# Mutating an antibody Fv against an Actinomycetes thioesterase

The starting design was an antibody Fv that leaned mainly on CDR-H2 to hold its target, a thioesterase from an Actinomycetes bacterium. All structures and outcomes here were computed, and none was confirmed by experiment.

Target: MLGTPRVVALVEEASVAAIAGRLAPHVTSVGMRVQLDHLIPVPVGVTVRAEATLERVEGRRLSFTVSVNNDRGLVAAGKLTRVLVNRERFLEKAQ

Starting design: VH: QVQLVESGGGVVQPGRSLRLSCAASGFTFSSHDMHWVRQTPDRGLEWVAIIFQGGLLMFYADSVKGRFTISRDNYKNTLYLQMNSLRAEDTAVYFCARLVSRSSRGPYYSYWGQGTLVTVSS VL: DIQMTQSPSTLSASVGDRVTITCRASQSISYNLAWYQQKPGKAPKLLIYKASNLQTGVPSRFSGSGSGTEFTLTISGLQPDDFVTYYCLQNKLPQTFGQGTKVEIK

The two are predicted to dock like this:
């Protein structure tokens, strides 16, 4: 069955895609929190699609609703938070 | 009292650039998302762009994406629209606005400027 | 992008009439719909937010209803100042306006 880490990675990717090309210069986003409910187990190898919808912007904090679907319906759903950070300062601290 | 005053409109040739400004007063500008909206007699109101309160995130209508850039200076209480590669279809009155938010918080005030005319013509 | 289809484009009515204006969204927008009024030569004025909430200072003859994909603005007992143009706005991202409805005196 698809594990939680793979589902989390898909919704994280969807949230990045939802704001791709929409950030000011020198700004990037980092994941802060993911809350997911796994509704239906999915066998390994089954195609799923993740979607992220930006619901609210509060300062640097972006709140998303996220969902994962396959051909039969909703597999997982939840909430995801990203934080906007200065790209250069973030990369500097990661060294 | 809230005021939004647009400036920078005028007549320009296709392919040229123009920069609009909107001076804001009477409210805490840095705490509000700001929009540009344009209007023509035949197409009515068309939403153009939003910039969120921090100036870090922006969305555009497909018709202007890649050509227009919304920006803000929260120190000067000013909203900007840089319009590049102008087309005849961009001819409109451009409004600076605070529009209704997606927030679940109570009633919202919506404030609009008087508009500034942009004419793109040979 | 979410398309908004507003109808009718033009509506003829008399003072005192009850009229309705409809907006339909190409996909669900939940309650994320506002109604604006625009008088000639003026900027638009917010009437209704979140589909059904009456903005402060707007007369109670205006009301909004709907959710999902279908929304209605109702004006009960038209007054002379109401013969102007109305727009819906869906405010998911990117935002889109309806085409407008001009209310004309019969």
């Amino acid at each position: 069955m698809l594990g939680t880490p793979r589902v989390v990675a898909l919704v994280e990717e969807a949230s990045v895609a939802a704001i791709a090309g929409r950030l000011a210069p020198h700004v990037t986003s980092v994941g802060m929190r993911v809350q997911l409910d796994h509704l239906i187990p999915v066998p390994v190898g089954v195609t799923v699609r993740a979607e992220a919808t930006l619901e609210r912007v509060e300062g640097r904090r972006l709140s998303f609703t996220v969902s994962v679907n396959n051909d039969r319906g909703l597999v997982a759903a939840g909430k995801l938070t990203r934080v906007l950070v200065n790209r250069e300062r973030f990369l500097e601290k990661a060294q | 009292q809230v005021q939004l005053v647009e400036s920078g409109g005028g007549v320009v040739q296709p392919g040229r650039s123009l920069r609009l400004s909107c001076a804001a007063s009477g409210f805490t500008f840095s705490s509000h998302d700001m929009h540009w909206v344009r209007q023509t007699p035949d197409r009515g109101l068309e939403w153009v762009a939003i910039i969120f309160q921090g100036g870090l995130l922006m969305f555009y209508a497909d018709s202007v994406k890649g050509r227009f850039t919304i920006s803000r200076d929260n120190y000067k209480n000013t909203l900007y629209l840089q319009m590049n590669s102008l087309r005849a279809e961009d001819t409109a009155v451009y409004f600076c606005a605070r529009l209704v938010s997606r927030s679940s918080r109570g009633p919202y005030y919506s404030y609009w400027g008087q508009g500034t005319l942009v004419t793109v013509s040979s | 992008d979410i398309q908004m289809t507003q109808s009718p484009s033009t509506l003829s009515a008399s003072v005192g009439d009850r009229v309705t204006i409809t907006c339909r969204a190409s996909q669900s927008i939940s309650y994320n719909l506002a109604w604006y009024q625009q008088k000639p030569g003026k900027a638009p004025k917010l009437l209704i937010y979140k589909a059904s909430n009456l903005q402060t200072g707007v007369p109670s003859r205006f009301s909004g209803s709907g959710s999902g994909t279908e929304f209605t603005l109702t004006i009960s007992g038209l007054q002379p100042d109401d013969f102007v143009t109305y727009y819906c706005l869906q405010n998911k991202l990117p935002q889109t306006f309806g085409q407008g409805t001009k209310v004309e005196i019969k």

Binder residues are marked HC (heavy chain) or LC (light chain) and numbered sequentially along each chain. Unmarked residues belong to the target.

HC Leu56 and HC Met58 formed backbone hydrogen bonds with a target loop, at Ala24 and Arg22 respectively. Hydrophobic side chains surrounded these bonds: HC Leu56 lay against Val27, Arg60 and Leu84, HC Leu57 against Ile19 and Arg22, HC Phe59 against Arg22 and Leu54, and HC Phe52 against Val57. From CDR-H3, HC Arg102 made a salt bridge with Glu55.

Each mutant was compared with the reference, the best design up to that point, and was carried forward only if it improved on it.

## HC Phe52Leu, Phe59Tyr and Arg102Gln

Against the starting design, leucine in place of HC Phe52, tyrosine in place of HC Phe59 and glutamine in place of HC Arg102 sharply lowered predicted affinity. No reliable binding position emerged. Altering two hydrophobic contacts while removing the charge that paired with Glu55 may have been too much at once.

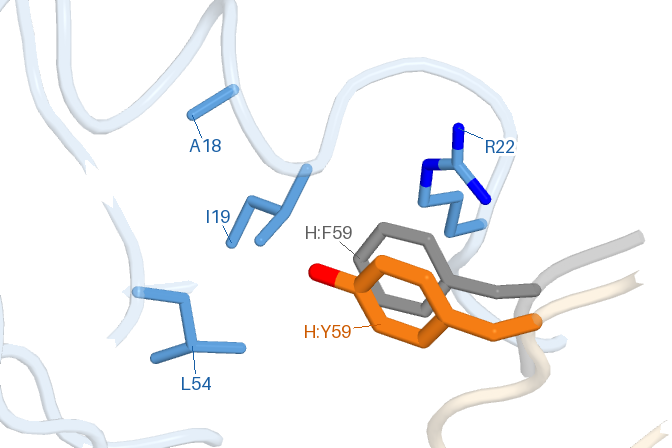
Tyrosine in place of HC Phe59 near Arg22 and Leu54, with the old side chain gray, the new one orange and target residues blue. Only one of the repeated predictions is pictured each time, with dashes for its possible hydrogen bonds; only those that persist from model to model count as bonds in the text.

## HC Leu57His, Met58Leu and Arg102Lys

With histidine in place of HC Leu57, leucine in place of HC Met58 and lysine in place of HC Arg102, the binder was predicted to bind far worse. Its placement was uncertain. Lysine preserved the charge, but polar histidine may have been a poor neighbor for Ile19.

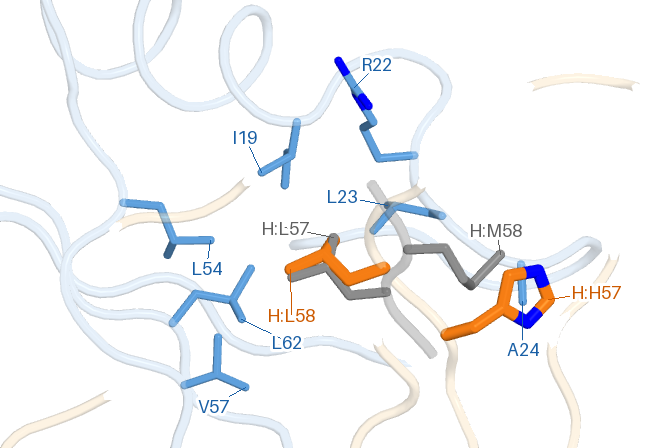
HC Leu57His and Met58Leu near Ile19, Arg22 and Ala24.

## HC Phe52Ile, HC Arg102His and LC Leu93Gly

Isoleucine in place of HC Phe52, histidine in place of HC Arg102 and glycine in place of LC Leu93 made the modelled grip much weaker. Again, the complex could not be modelled with confidence. Histidine is short and mostly neutral, so it probably could not sustain the Glu55 salt bridge.

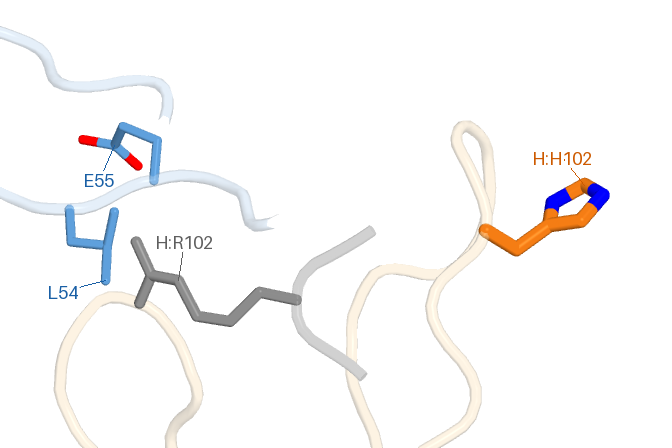
HC Arg102His near Leu54 and Glu55, overlaid on the earlier pose.

## HC Met58Tyr, HC Phe59Glu and LC Leu93Thr

Relative to the reference, tyrosine in place of HC Met58, glutamate in place of HC Phe59 and threonine in place of LC Leu93 lowered predicted affinity. The tyrosine added hydrogen bonds to the backbone of Gly21 and Leu23, and the glutamate paired with Arg22. Those gains apparently did not offset losing the phenylalanine's contact with Leu54 and the Glu55 salt bridge.

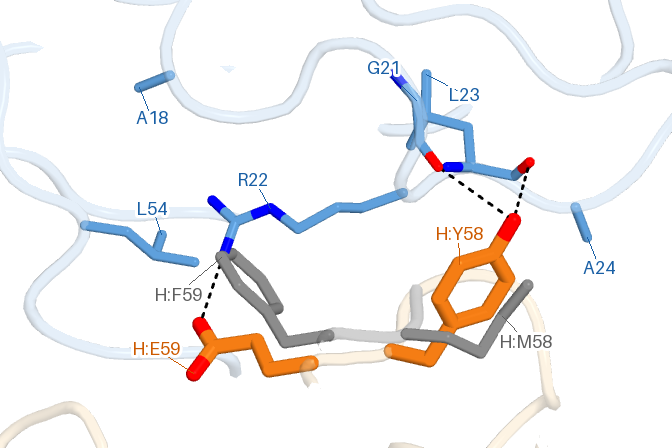
HC Met58Tyr and Phe59Glu near Gly21, Arg22, Leu23 and Leu54.

## HC Arg102Leu, HC Arg105Lys and LC Lys92Arg

Given leucine in place of HC Arg102, lysine in place of HC Arg105 and arginine in place of LC Lys92, the binder ended up with better predicted binding. HC Leu102 settled against Leu54 and Glu55 and made a backbone hydrogen bond with Val57, while LC Arg92 took over the Glu55 salt bridge. HC Lys105 made no lasting contact. The likely benefit was gaining a hold on the target strand while still pairing its acid. This mutant became the reference.

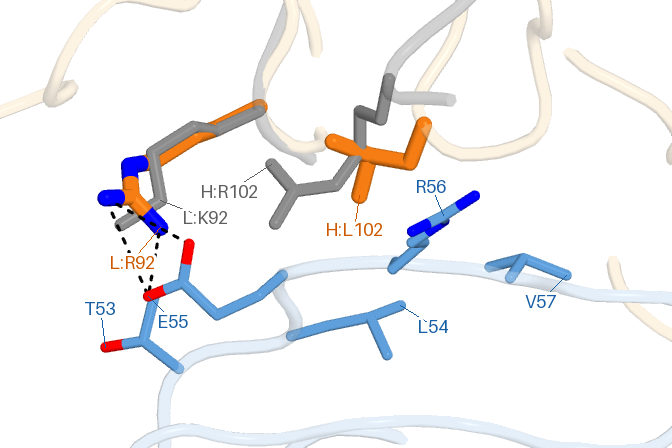
HC Arg102Leu and LC Lys92Arg near Leu54, Glu55 and Val57, with the old binder overlaid on the new pose.

## HC Gly54Leu, Lys105Arg and Tyr109Asp

Leucine in place of HC Gly54, arginine in place of HC Lys105 and aspartate in place of HC Tyr109 made the binder stick more tightly in the prediction. The leucine reached Gly59, HC Leu57 picked up Leu62, and LC Arg92 hydrogen-bonded to the backbone of Leu54. These additions may have outweighed the restored arginine's closeness to the similarly charged Arg56. HC Asp109 stayed off the target. All three mutations were carried forward.

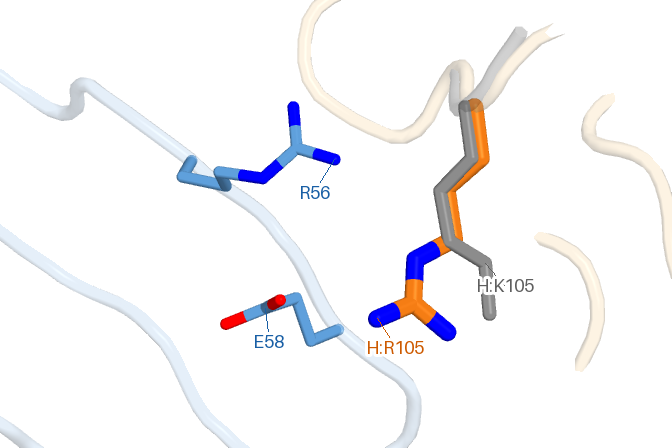
HC Lys105Arg near Arg56 and Glu58.

## HC Ser31Asp, HC His32Tyr and LC Asn32Lys

Aspartate in place of HC Ser31, tyrosine in place of HC His32 and lysine in place of LC Asn32 kept predicted affinity near baseline. Neither HC position engaged the target before or after, and the lysine only grazed Glu55. LC Arg92 lost its bond to Leu54 at little apparent cost. The reference stood.

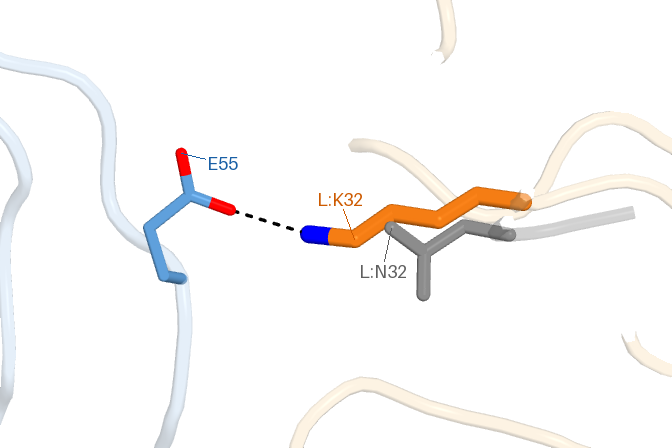
LC Asn32Lys near Glu55.

## LC Tyr31Asn, Asn32Lys and Asn91Thr

As for asparagine in place of LC Tyr31, lysine in place of LC Asn32 and threonine in place of LC Asn91, the binder was expected to bind about as well as before. The lysine again brushed Glu55, and the other two remained out of contact. Small gains and losses along the target strand seemed to cancel.

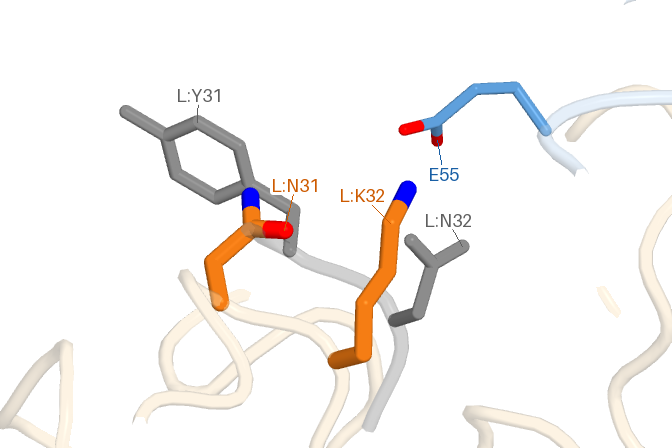
LC Asn32Lys and Tyr31Asn near Glu55.

## HC Leu54His, Leu56Phe and Leu57Val

Histidine in place of HC Leu54, phenylalanine in place of HC Leu56 and valine in place of HC Leu57 greatly loosened the predicted hold. The first two kept their predecessors' contacts. Valine, a carbon shorter than leucine, lost Ile19 and only skimmed Arg22 and Leu62, making an underfilled hydrophobic patch the likeliest explanation.

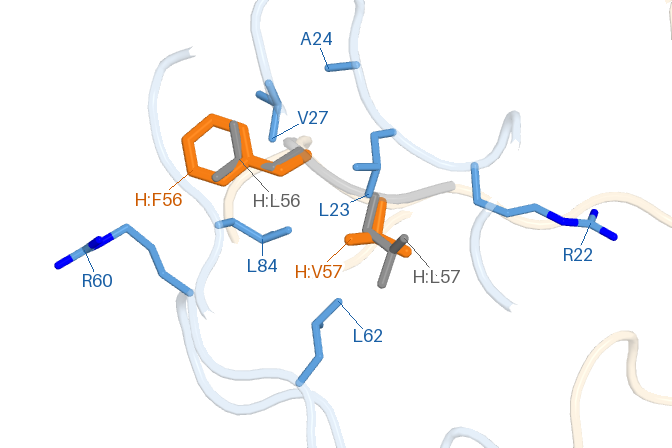
HC Leu56Phe and Leu57Val near Arg22, Val27, Leu62 and Leu84.

## HC Leu54Gln, Phe59Leu and Leu102Lys

Compared with the reference, glutamine in place of HC Leu54, leucine in place of HC Phe59 and lysine in place of HC Leu102 cut predicted affinity steeply. The glutamine still met Gly59, but the smaller HC Leu59 no longer reached Leu54. The lysine formed a salt bridge with Glu55 while giving up the packing and backbone bonds along the strand, probably a poor exchange.

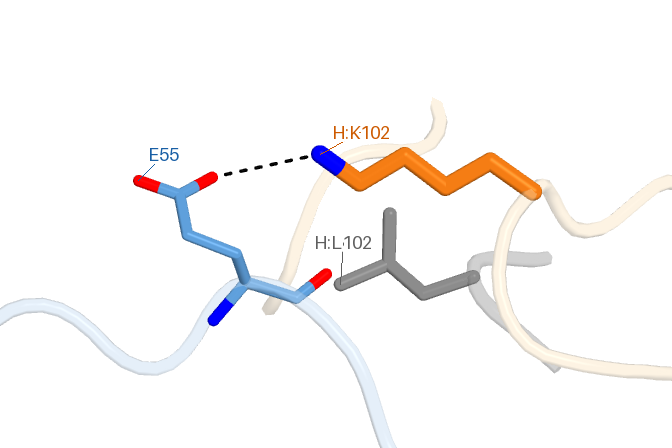
HC Leu102Lys near Glu55, with the old binder overlaid on the new pose.

## HC Leu102Phe, Ser103Lys and Ser104Arg

With phenylalanine in place of HC Leu102, lysine in place of HC Ser103 and arginine in place of HC Ser104, the binder ended up binding better in the model. The phenylalanine kept the backbone bond with Val57, though not the leucine's packing. HC Lys103 lay against Glu58, and HC Arg104 gained a backbone hydrogen bond there. Engaging this acidic residue plausibly helped, even though HC Arg104 and LC Lys50 sat near the positive Arg56. This became the new reference.

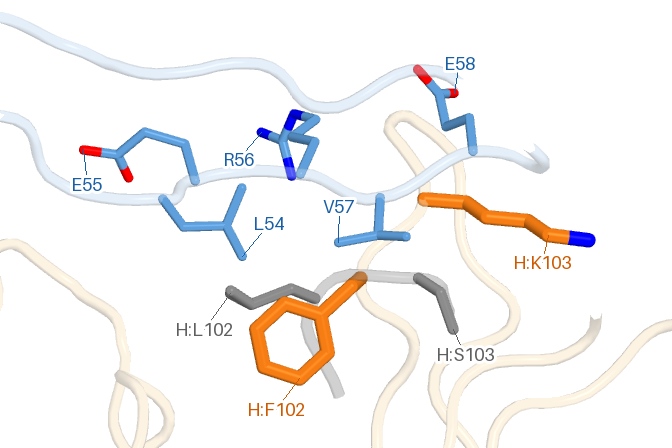
HC Leu102Phe and Ser103Lys along Glu55, Arg56, Val57 and Glu58.

## HC Leu56Asn, Leu57Tyr and Phe102Arg

Asparagine in place of HC Leu56, tyrosine in place of HC Leu57 and arginine in place of HC Phe102 left the binder sticking far less tightly in the prediction. No dependable pose was found. Small, polar asparagine would be expected to cover Val27 and Leu84 poorly, though any of the mutations could have contributed.

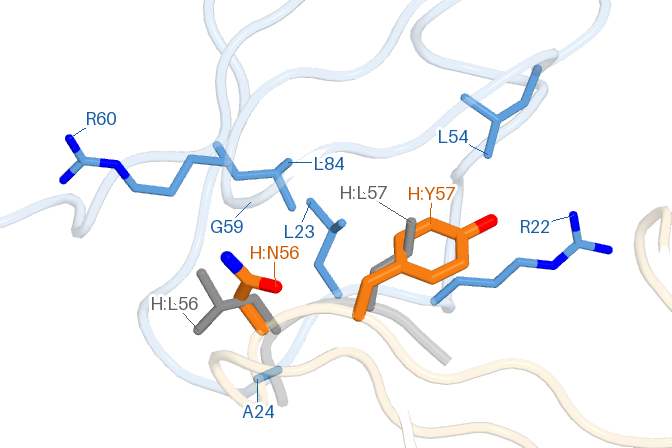
HC Leu57Tyr and Leu56Asn near Arg22, Ala24, Arg60 and Leu84.

## HC Leu57Tyr, HC Phe59Trp and LC Arg92Lys

Tyrosine in place of HC Leu57, tryptophan in place of HC Phe59 and lysine in place of LC Arg92 dropped predicted affinity far below baseline. The tyrosine spread onto Leu23, Leu54 and Val57, but the tryptophan lost Leu54 and the lysine let go of Glu55. CDR-H3 also lost its hold on Val57 and Glu58, suggesting that the bulkier rings disturbed the fit.

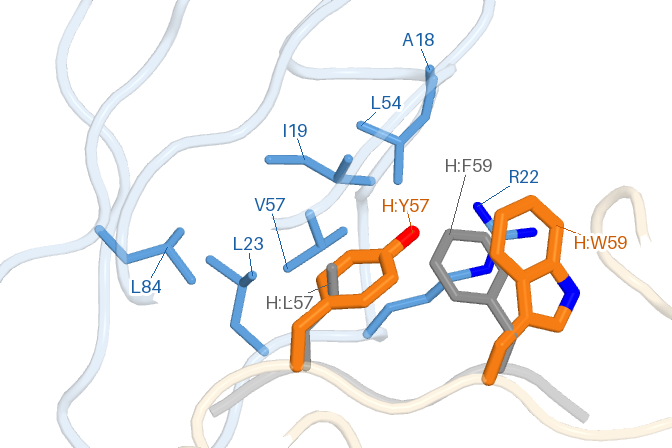
HC Leu57Tyr and Phe59Trp near Ile19, Arg22, Leu54 and Val57.

## HC Leu57Asp, HC Phe59Tyr and LC Arg92Lys

Carrying aspartate in place of HC Leu57, tyrosine in place of HC Phe59 and lysine in place of LC Arg92, the binder was predicted to bind much worse. It adopted a different pose, with the aspartate pairing with Arg60, the tyrosine against Pro25 and His26, and the lysine off the target. A charge was probably unwelcome beside hydrophobic Ile19 and Leu62.

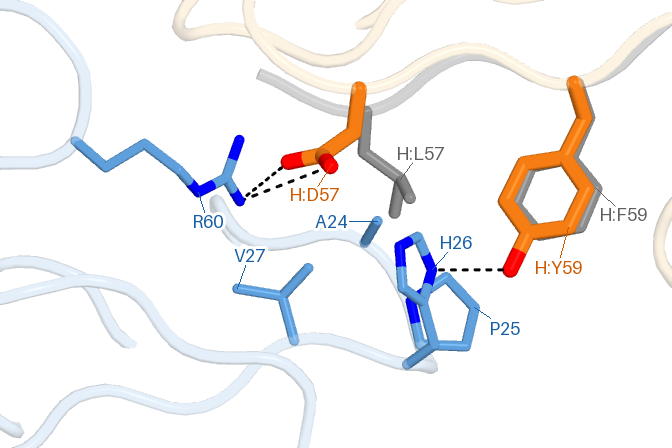
HC Leu57Asp and Phe59Tyr near Pro25, His26 and Arg60, with the old binder overlaid on the new pose.

## HC Val100Pro, Phe102Leu and Lys103Ser

Proline in place of HC Val100, leucine in place of HC Phe102 and serine in place of HC Lys103 weakened the predicted grip. The backbone bond with Val57 disappeared, and the serine made only glancing contact with Glu58. Leucine had formed that bond in earlier references, so the altered loop around it, perhaps reshaped by the proline, was the likelier cause.

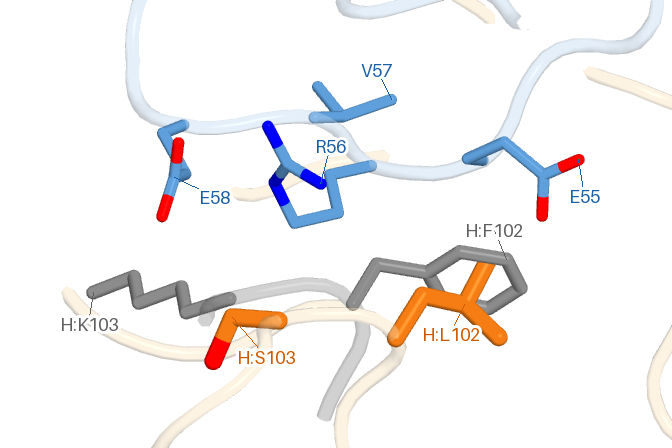
HC Phe102Leu and Lys103Ser along Glu55, Arg56, Val57 and Glu58.

## HC Leu54Ser, HC Leu57Tyr and LC Arg92Tyr

Against the reference, serine in place of HC Leu54, tyrosine in place of HC Leu57 and tyrosine in place of LC Arg92 lowered predicted affinity drastically. The binder's position was unresolved. Serine offered little bulk for Gly59 and Arg60, and an uncharged LC Tyr92 could not make the Glu55 salt bridge.

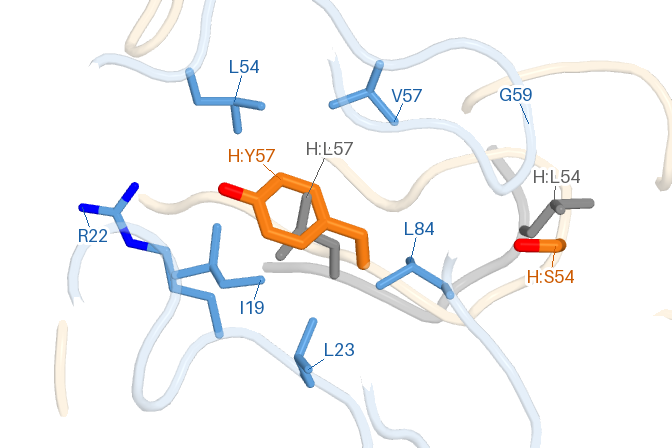
HC Leu57Tyr and Leu54Ser near Ile19, Arg22 and Gly59.

## HC Phe52Arg, Leu56Gln and Leu57Gly

With arginine in place of HC Phe52, glutamine in place of HC Leu56 and glycine in place of HC Leu57, predicted binding ended up far worse. No trustworthy complex emerged, presumably because much of the hydrophobic face of CDR-H2 had been stripped away.

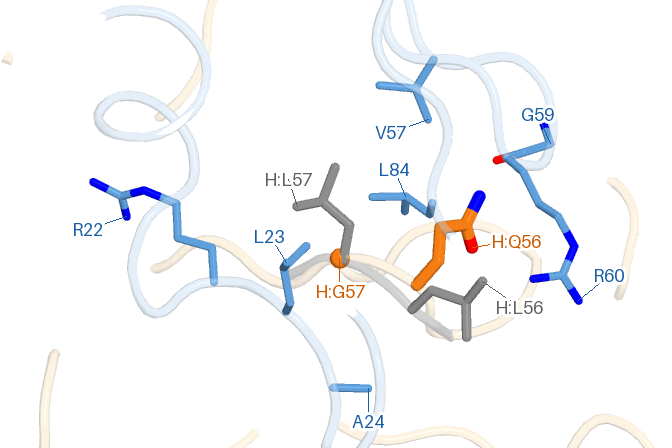
HC Leu57Gly and Leu56Gln near Arg22, Ala24 and Leu84, overlaid on the earlier pose.

## HC Phe52Leu, Met58Tyr and Arg104Lys

Leucine in place of HC Phe52, tyrosine in place of HC Met58 and lysine in place of HC Arg104 made the binder stick much less tightly in the model. The leucine still met Val57, and the tyrosine added contacts with Leu23. However, the lysine lost the backbone bond to Glu58, and its CDR-H3 neighbors released Val57 and Glu58, which probably mattered more.

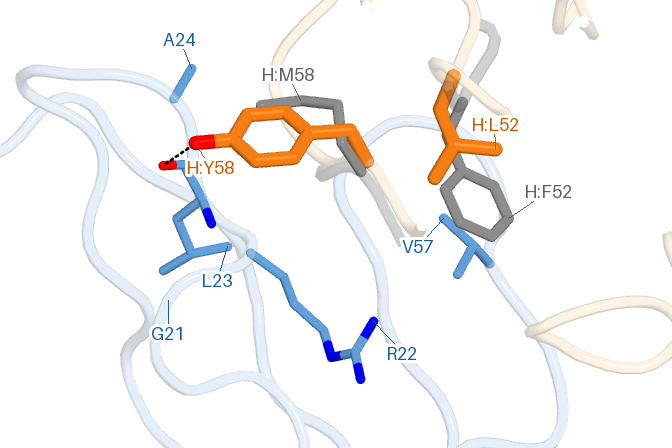
HC Met58Tyr and Phe52Leu near Arg22, Leu23, Ala24 and Val57.

## The design that emerged

The best design was the mutant that introduced HC Phe102, Lys103 and Arg104, on top of the earlier HC Leu54, HC Asp109 and LC Arg92. It was predicted to bind far better than the start, with a confidently modelled interface.

Final design: VH: QVQLVESGGGVVQPGRSLRLSCAASGFTFSSHDMHWVRQTPDRGLEWVAIIFQLGLLMFYADSVKGRFTISRDNYKNTLYLQMNSLRAEDTAVYFCARLVSFKRRGPYDSYWGQGTLVTVSS VL: DIQMTQSPSTLSASVGDRVTITCRASQSISYNLAWYQQKPGKAPKLLIYKASNLQTGVPSRFSGSGSGTEFTLTISGLQPDDFVTYYCLQNRLPQTFGQGTKVEIK

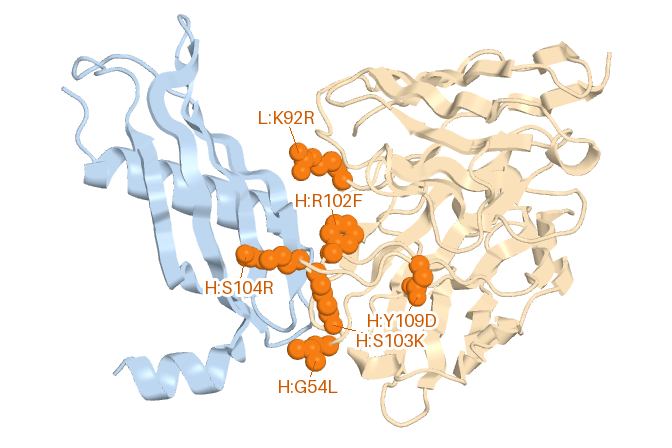
The final complex, with the target pale blue, the binder pale orange and side chains that differ from the start as orange spheres.

## What this target wants

Mutations always came in groups, so individual preferences are inferences. The predictions favored a hydrophobic CDR-H2 with its backbone bonded to Arg22 and Ala24. That meant phenylalanine at HC 52 and 59, against Val57 and Leu54, leucine at HC 54, 56 and 57, and methionine at HC 58. Every mutant that replaced HC Leu57 or HC Phe59 fared worse.

Along the strand from Thr53 to Glu58, the predictions favored a hydrophobic HC 102 with a backbone bond to Val57, long basic side chains at HC 103 and 104 beside Glu58, and arginine at LC 92 for Glu55. Lysine at LC 92 never held that salt bridge.

The predictions argued against shrinking, enlarging or charging the central CDR-H2 side chains, and against trading packing or backbone bonds for a new salt bridge. Mutations at the fringe, in CDR-H1 and CDR-L1, offered no predicted gain.